# Reshaping a minibinder against DNA polymerase III subunit delta

The target is a protein annotated as DNA polymerase III subunit delta, from Candidatus Marsarchaeota group 1, and its sequence here may represent a single domain.

Target sequence: MLSIYRISLEEANKIIEEAIKKSKEIGVPMCIAVADESGNLVAFSRMDNAKITSIDIAINKAFTAAAAKRSTRDYNEIAVPGKSTFGINTTNNCRFTIIPGGLPIIFENQVIGGIGVSGGTAEQDEVVASFALERFNKLLMQETKHGE

Starting minibinder, 78 residues: QRLINPRVSPEEREAALDRFRAELRRRGASEAEADRLTAEAREMMEVSAKMGLSAKVVVYPAPDGSFLPAVIPSLANQ

Structure prediction before any mutation:
């Protein structure tokens, strides 16, 4: 019998809120998804004027990062011709995504979810995802410190 | 361009930050940009250490000539 951490809706919504702030700062409308530890969608936001194709891409980045427990960038770097993981993006009914912009949400050395961002360049997507998690981690540190 | 496990000693973290700053200057960052990005990386490493995370920092050039940091978290021992 296993006991696991799972990201809550409230936590997912806080992460999305921070991602939207960064997306507005850089001036690129995004789709932002948060999945739970098993890769199932918990929360999603599509900013006005975000690309329609970014809806599934953001969801799939969140799925990949949570379920595989690694950033989509890690797979982008190793899923190349001649290496053993080449073609991994065709698995899981083509939901496995190797485009940067998906990050695992980690708490106490456990993946509790994943964030996916899509709408700009892969680099912009990753910057937004990273910012959201760093802001969320700072908030968690303040709450832990305050609640002691 | 990347920082190793933020759970290393404060002395090791500062040495890594010095190497990070030097790399930024080699890539064309100004002194002010290098100082700002190094301060951001130091804060990221401190947060990551308190959270028990492993992480690396990558930096992207932006179209306006500035730099954008991203933190890539991983499980410990990855």
């Amino acid at each position: 019998m296993l006991s696991i951490y799972r990201i809550s809706l409230e936590e997912a919504n806080k992460i999305i809120e921070e991602a939207i702030k960064k997306s507005k700062e850089i001036g690129v409308p995004m789709c932002i998804a948060v999945a739970d530890e098993s890769g199932n969608l918990v929360a999603f936001s599509r900013m006005d004027n975000a690309k329609i194709t970014s809806i599934d891409i953001a969801i799939n980045k969140a799925f990949t990062a949570a379920a595989a427990k690694r950033s989509t960038r890690d797979y982008n770097e190793i899923a190349v011709p001649g290496k053993s993981t080449f073609g991994i993006n065709t698995t899981n009914n083509c939901r496995f995504t190797i485009i940067p912009g998906g990050l695992p949400i980690i708490f106490e050395n456990q993946v509790i979810g994943g964030i996916g961002v899509s709408g700009g360049t892969a680099e912009q997507d990753e910057v937004v995802a990273s910012f959201a998690l760093e802001r969320f981690n700072k908030l968690l540190m303040q709450e832990t410190k305050h609640g002691e | 361009q990347r920082l190793i496990n933020p759970r290393v000693s404060p002395e090791e973290r500062e040495a890594a930050l010095d190497r990070f700053r030097a790399e930024l200057r080699r890539r064309g960052a100004s002194e002010a940009e290098a100082d700002r990005l190094t301060a951001e990386a130091r804060e990221m490493m401190e947060v990551s250490a308190k959270m028990g995370l492993s992480a690396k920092v990558v930096v992207y050039p932006a179209p306006d000539g500035s730099f954008l940091p991203a933190v890539i978290p991983s499980l410990a021992n990855q």

The site on the target spans helices bearing R73, E77 and residues from E123 to M141, along with strands and a loop running from L103 to V111. All structures and binding effects described here are computed, not measured. Each mutant is compared with its parent, the best design up to that point.

## V to R at position 58

What happens when the binder's V58, a strand residue that only grazes target E126, becomes arginine?

Predicted affinity increases, and this mutant becomes the parent. R58 forms a salt bridge with target E77 and lies against target R73, while binder I72 loses contact with R73. The longer side chain's new interactions probably outweigh the cost of bringing positive charges together.

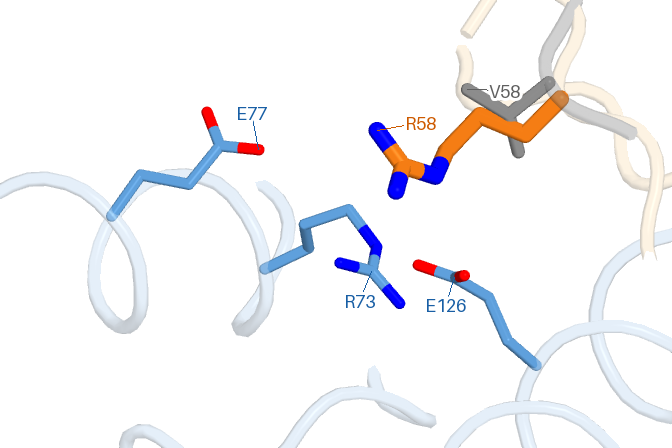
V to R at position 58, with the old side chain gray, the new one orange, and target R73, E77 and E126 blue. In every panel, a dashed line is a polar contact in that particular model; a bond that most other predictions lack is treated as absent in the text.

## L to G at position 75

Binder L75, on the second strand, nestles against target I106, N109, Q110 and V111. How does glycine fare there?

Predicted affinity decreases sharply, and the parent stays. No reliable bound arrangement emerges, plausibly because glycine removes the nonpolar side chain and loosens the backbone.

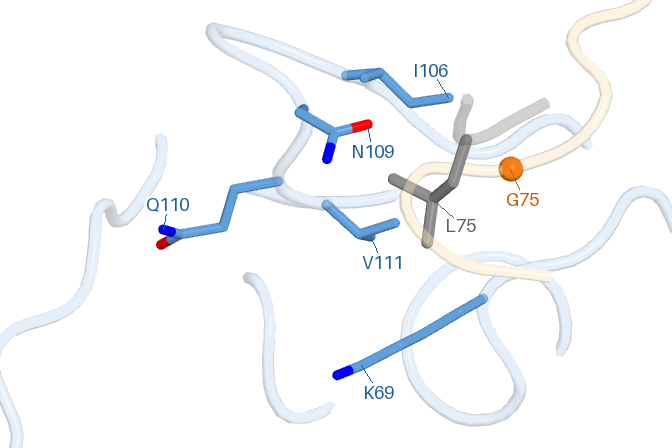
L to G at position 75, with target K69, I106, N109, Q110 and V111.

## V to Q at position 71

On the same strand, binder V71 touches target E134 and makes a backbone hydrogen bond to S130. What does glutamine do?

It decreases predicted affinity, so valine stays. The backbone bond survives, but the E134 contact disappears. Branched valine may suit both the strand and the close packing better than flexible glutamine.

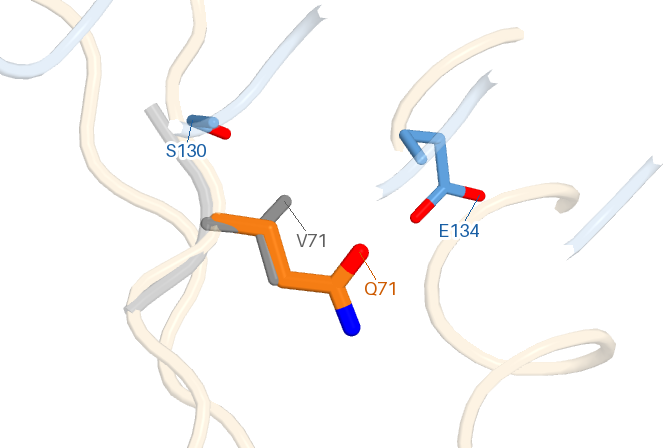
V to Q at position 71, beside target S130 and E134.

## L to S at position 75

What if small, polar serine replaces binder L75 against target I106 and N109 through V111?

The result is a large decrease in predicted affinity, and the substitution is dropped. The mutant cannot be placed confidently on the target; serine likely covers too little of this patch.

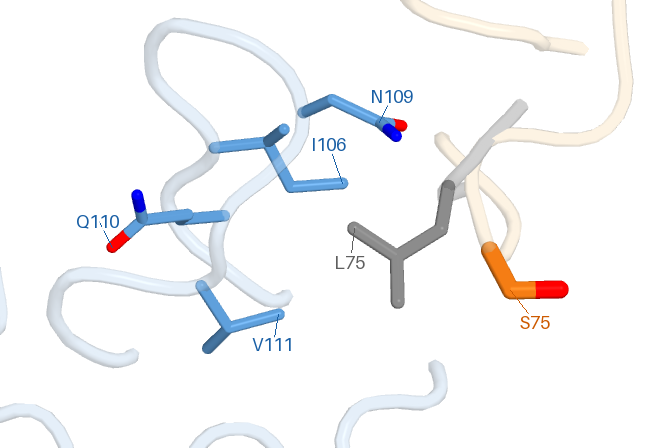
L to S at position 75, with target I106, N109, Q110 and V111.

## K to G at position 50

K50, in the binder's second helix, rests on target M141. What follows from changing it to glycine?

Predicted affinity is essentially unchanged, and the parent is kept. G50 hardly reaches M141, suggesting that the lysine's contact contributes little.

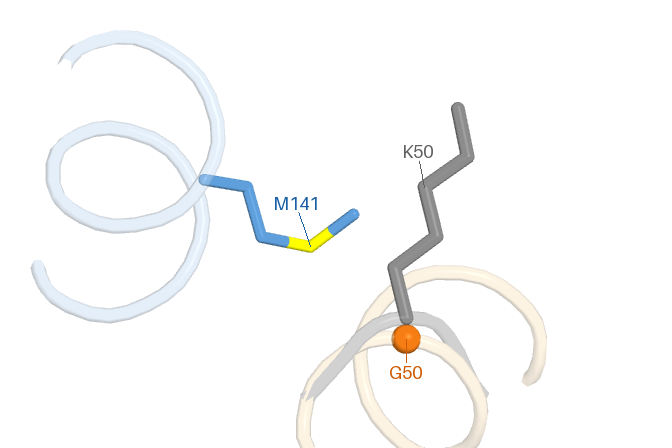
K to G at position 50, beside target M141.

## L to N at position 75

How does asparagine, near leucine in size but polar, do where binder L75 meets target I106 and N109 through V111?

Predicted affinity decreases steeply, so leucine remains. The bound position is again uncertain. Taken with glycine and serine, this suggests that the patch needs nonpolar bulk.

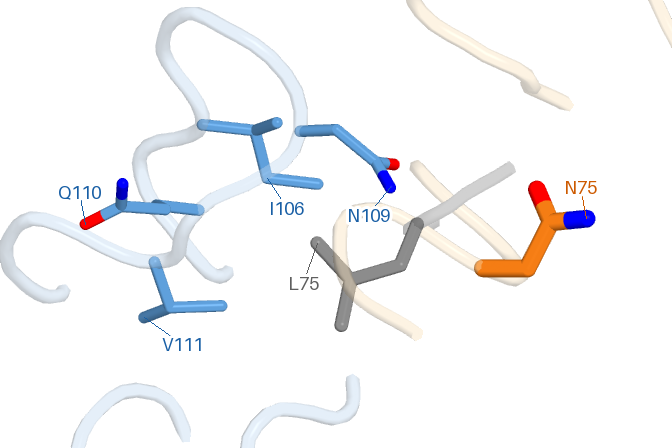
L to N at position 75, overlaid on the parent's pose, with target I106, N109, Q110 and V111.

## R to I at position 58 and Y to L at position 60

On the binder's first strand, R58 touches target R73 and pairs with E77, while Y60 hydrogen bonds to target R73 and E126 and leans on E123 and V127. What comes of substituting isoleucine and leucine, respectively?

Together they decrease predicted affinity, and neither is kept. I58 still touches R73 and L60 meets E123 and E126, but the salt bridge and hydrogen bonds vanish. Binder A70 leaves target E126 and V127, while binder P63 reaches target Q124. The lost polar interactions may be responsible, though the substitutions' effects cannot be separated.

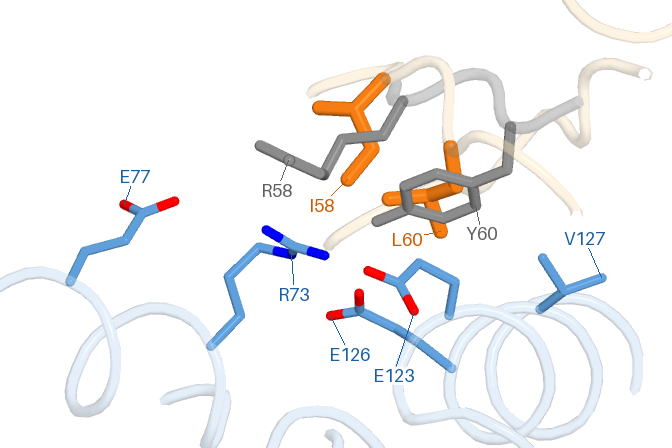
R to I at position 58 and Y to L at position 60, with target R73, E77, E123, E126 and V127.

## K to L at position 50 and A to W at position 70

Binder K50 touches target M141, and binder A70, on the second strand, sits against target E126 and V127. What if they become leucine and tryptophan, respectively?

Predicted affinity decreases greatly, and the parent stands. The mutant has no dependable placement on the target. Tryptophan may be too large for the space alanine occupies against the target helix, but neither substitution is tested alone.

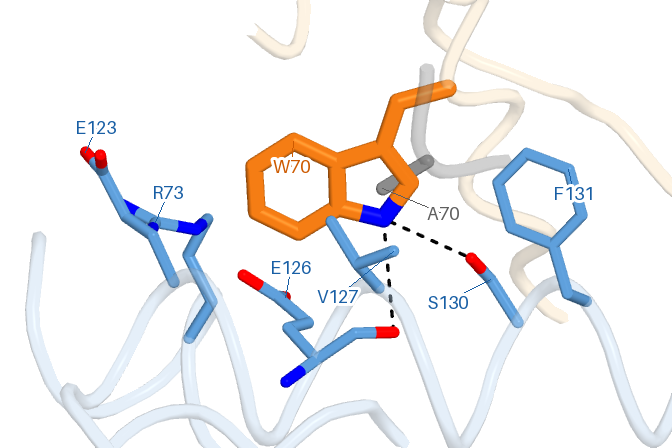
A to W at position 70, with target R73, E123, E126, V127, S130 and F131.

## Y to F at position 60

Binder Y60 hydrogen bonds to target R73 and E126. What happens with phenylalanine, the same ring without a hydroxyl?

Predicted affinity decreases, and tyrosine stays. F60 keeps the contacts with target E123 and V127 but loses the hydrogen bonds, which points to a useful role for the hydroxyl.

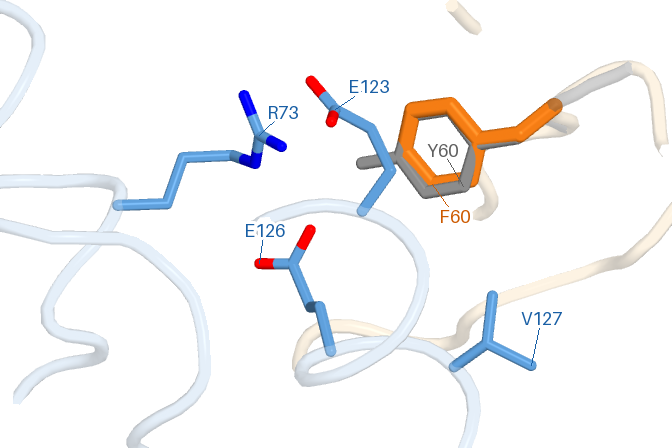
Y to F at position 60, with target R73, E123, E126 and V127.

## Y to Q at position 60

How does glutamine, polar and flexible, fare in place of binder Y60 among target R73, E123, E126 and V127?

This mutant shows a decrease in predicted affinity and is set aside. Q60 touches only E123 and makes neither hydrogen bond. A polar group apparently is not enough; tyrosine's ring may be what holds one in the right place.

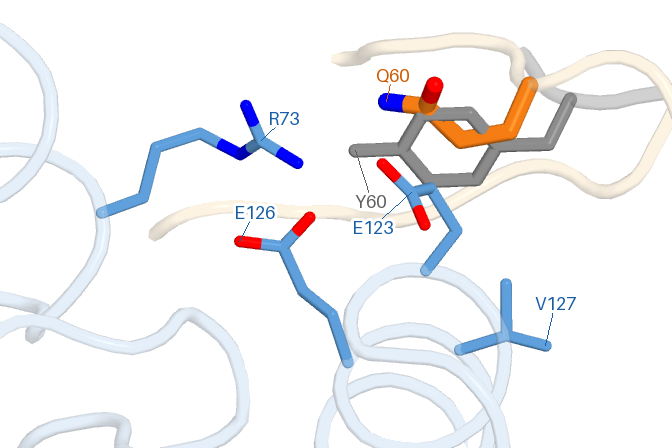
Y to Q at position 60, with target R73, E123, E126 and V127.

## V to L at position 47

V47, in the binder's second helix, lies against target N137, K138 and M141. What does leucine do there?

It increases predicted affinity, and L47 joins R58 in the new parent. Leucine touches the same target residues, so the contacts alone do not explain the gain. Its extra carbon may fill the space between the helices more snugly.

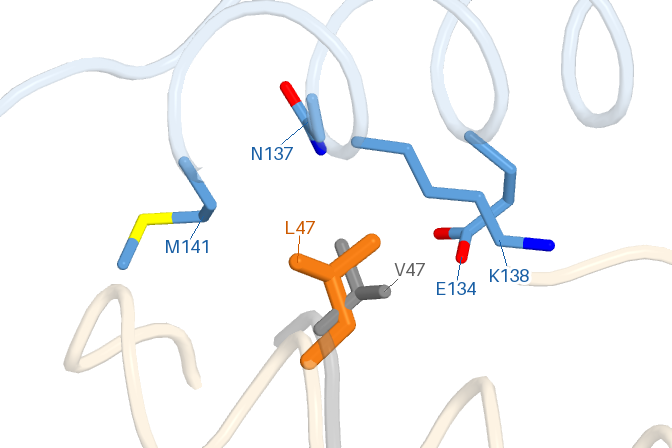
V to L at position 47, with target E134, N137, K138 and M141.

## Y to F at position 60, with L47 present

In this parent, binder Y60 still hydrogen bonds to target R73 and E126. How does phenylalanine compare now?

Once more predicted affinity decreases, and Y60 is retained. The ring stays against target E123 and V127 without the hydrogen bonds, reinforcing the inference that the hydroxyl matters.

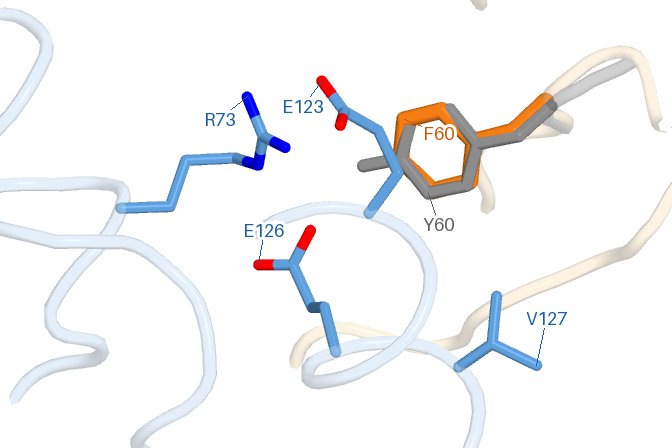
Y to F at position 60, beside target R73, E123, E126 and V127.

## L to F at position 47 and A to S at position 76

Binder L47 contacts target N137, K138 and M141, while binder A76, in a loop, makes a backbone hydrogen bond to target N109. What follows from phenylalanine at 47 and serine at 76?

The pair decreases predicted affinity, and both are dropped. F47 keeps leucine's partners and S76 adds a hydrogen bond to N109, but binder E43 loses its salt bridge with target K138. That loss may outweigh the new bond, though neither substitution can be singled out.

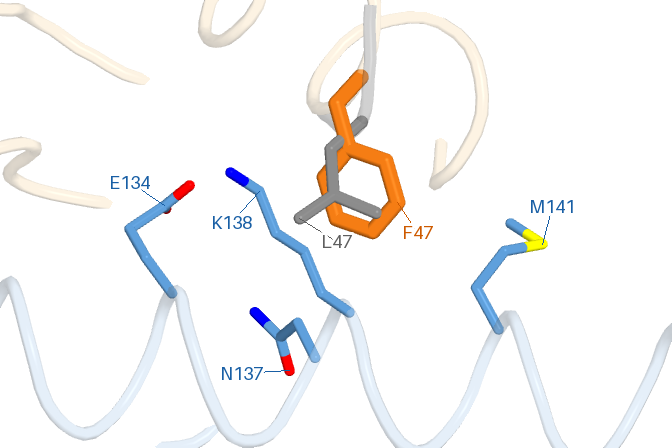
L to F at position 47, with target E134, N137, K138 and M141.

## L to W at position 47 and M to L at position 51

Binder L47 meets target N137, K138 and M141, and binder M51, a helical turn away, also touches N137 and M141. What comes of tryptophan at 47 and leucine at 51?

Predicted affinity increases, and both substitutions pass into the new parent. W47 lies on K138 and M141. L51 touches target F107, N137 and M141, and its backbone hydrogen bonds with that of target E108 and N109.

Elsewhere, binder R58 loses its salt bridge to target E77, binder V71 leaves target E134, and binder A76 loses its bond to target N109. Binder E40 also comes near the similarly charged E134. A better fit against the target's helix and neighboring loop probably outweighs these costs, but the credit belongs to the pair.

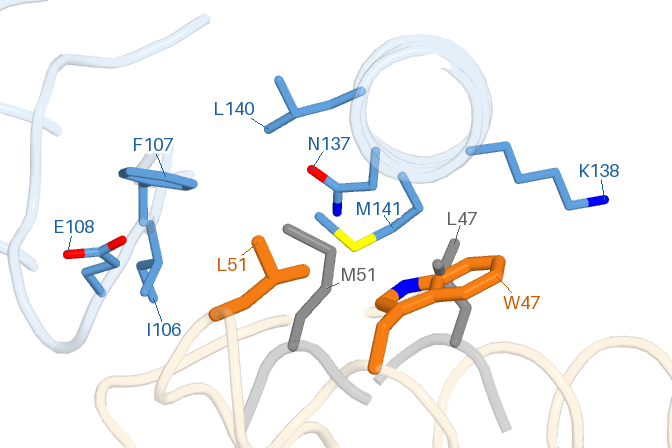
L to W at position 47 and M to L at position 51, with target I106, F107, E108, N137, K138, L140 and M141.

## N to D at position 5

Binder N5 sits in a loop with no lasting contact with the target. What happens when it becomes aspartate?

Predicted affinity holds about level, and the parent is kept. D5 makes no steady contact either, so its charge is presumably too distant to matter.

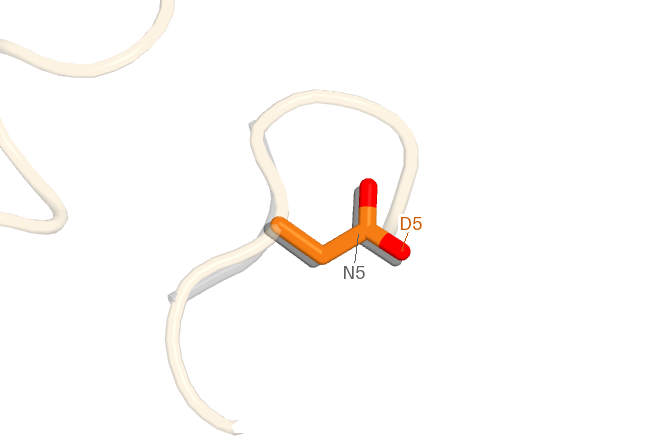
N to D at position 5, with no target residue near enough to be drawn.

## Y to H at position 60

Binder Y60 bonds to target R73 and E126 and rests on E123 and V127. How does histidine, a smaller polar ring, fare?

Predicted affinity decreases sharply, and tyrosine stays. H60 touches E123 and hydrogen bonds to E126, but misses R73 and V127. Binder K50, R58 and A76 regain contacts with target M141, E77 and N109, respectively, and binder E40 no longer sits close to target E134. Histidine's shorter reach may be the problem, though the contacts do not fully explain so large a decrease.

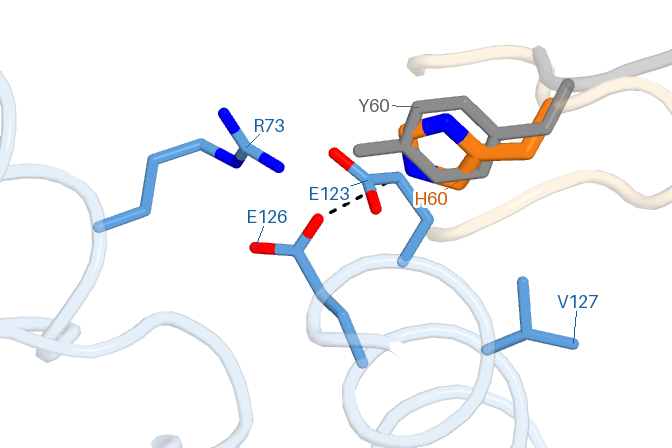
Y to H at position 60, with target R73, E123, E126 and V127.

## What the predictions favor

The best design carries V to R at position 58, V to W at position 47 (by way of leucine), and M to L at position 51. Its predicted affinity is far above that of the start, and its interface is modelled with confidence.

Final minibinder: QRLINPRVSPEEREAALDRFRAELRRRGASEAEADRLTAEAREMMEWSAKLGLSAKVRVYPAPDGSFLPAVIPSLANQ

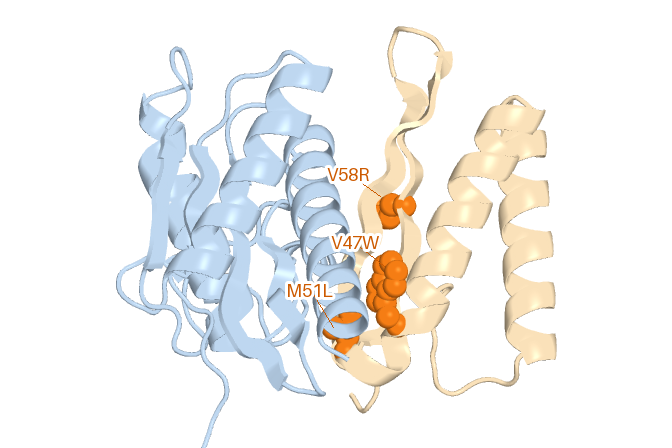
The final complex, with the target pale blue, the binder pale orange, and side chains that differ from the start as orange spheres.

On the binder's strands, the predictions favor a nonpolar leucine at 75 against target I106 and V111, and a tyrosine at 60 that both packs against the target and hydrogen bonds to its R73 and E126. They prefer long, charged arginine to valine at 58, although its salt bridge is absent from the final design, and valine to glutamine at 71, whose backbone bonds to target S130. On the binder's helix, they favor large hydrophobic side chains, W47 together with L51, against target F107, N137, K138 and M141. Binder positions 5 and 50 appear more tolerant.

The changes to avoid, by these predictions, are small or polar residues at 75, replacements at 60 that give up tyrosine's hydroxyl or reach, and possibly a bulky residue at 70, where alanine sits close against the target helix.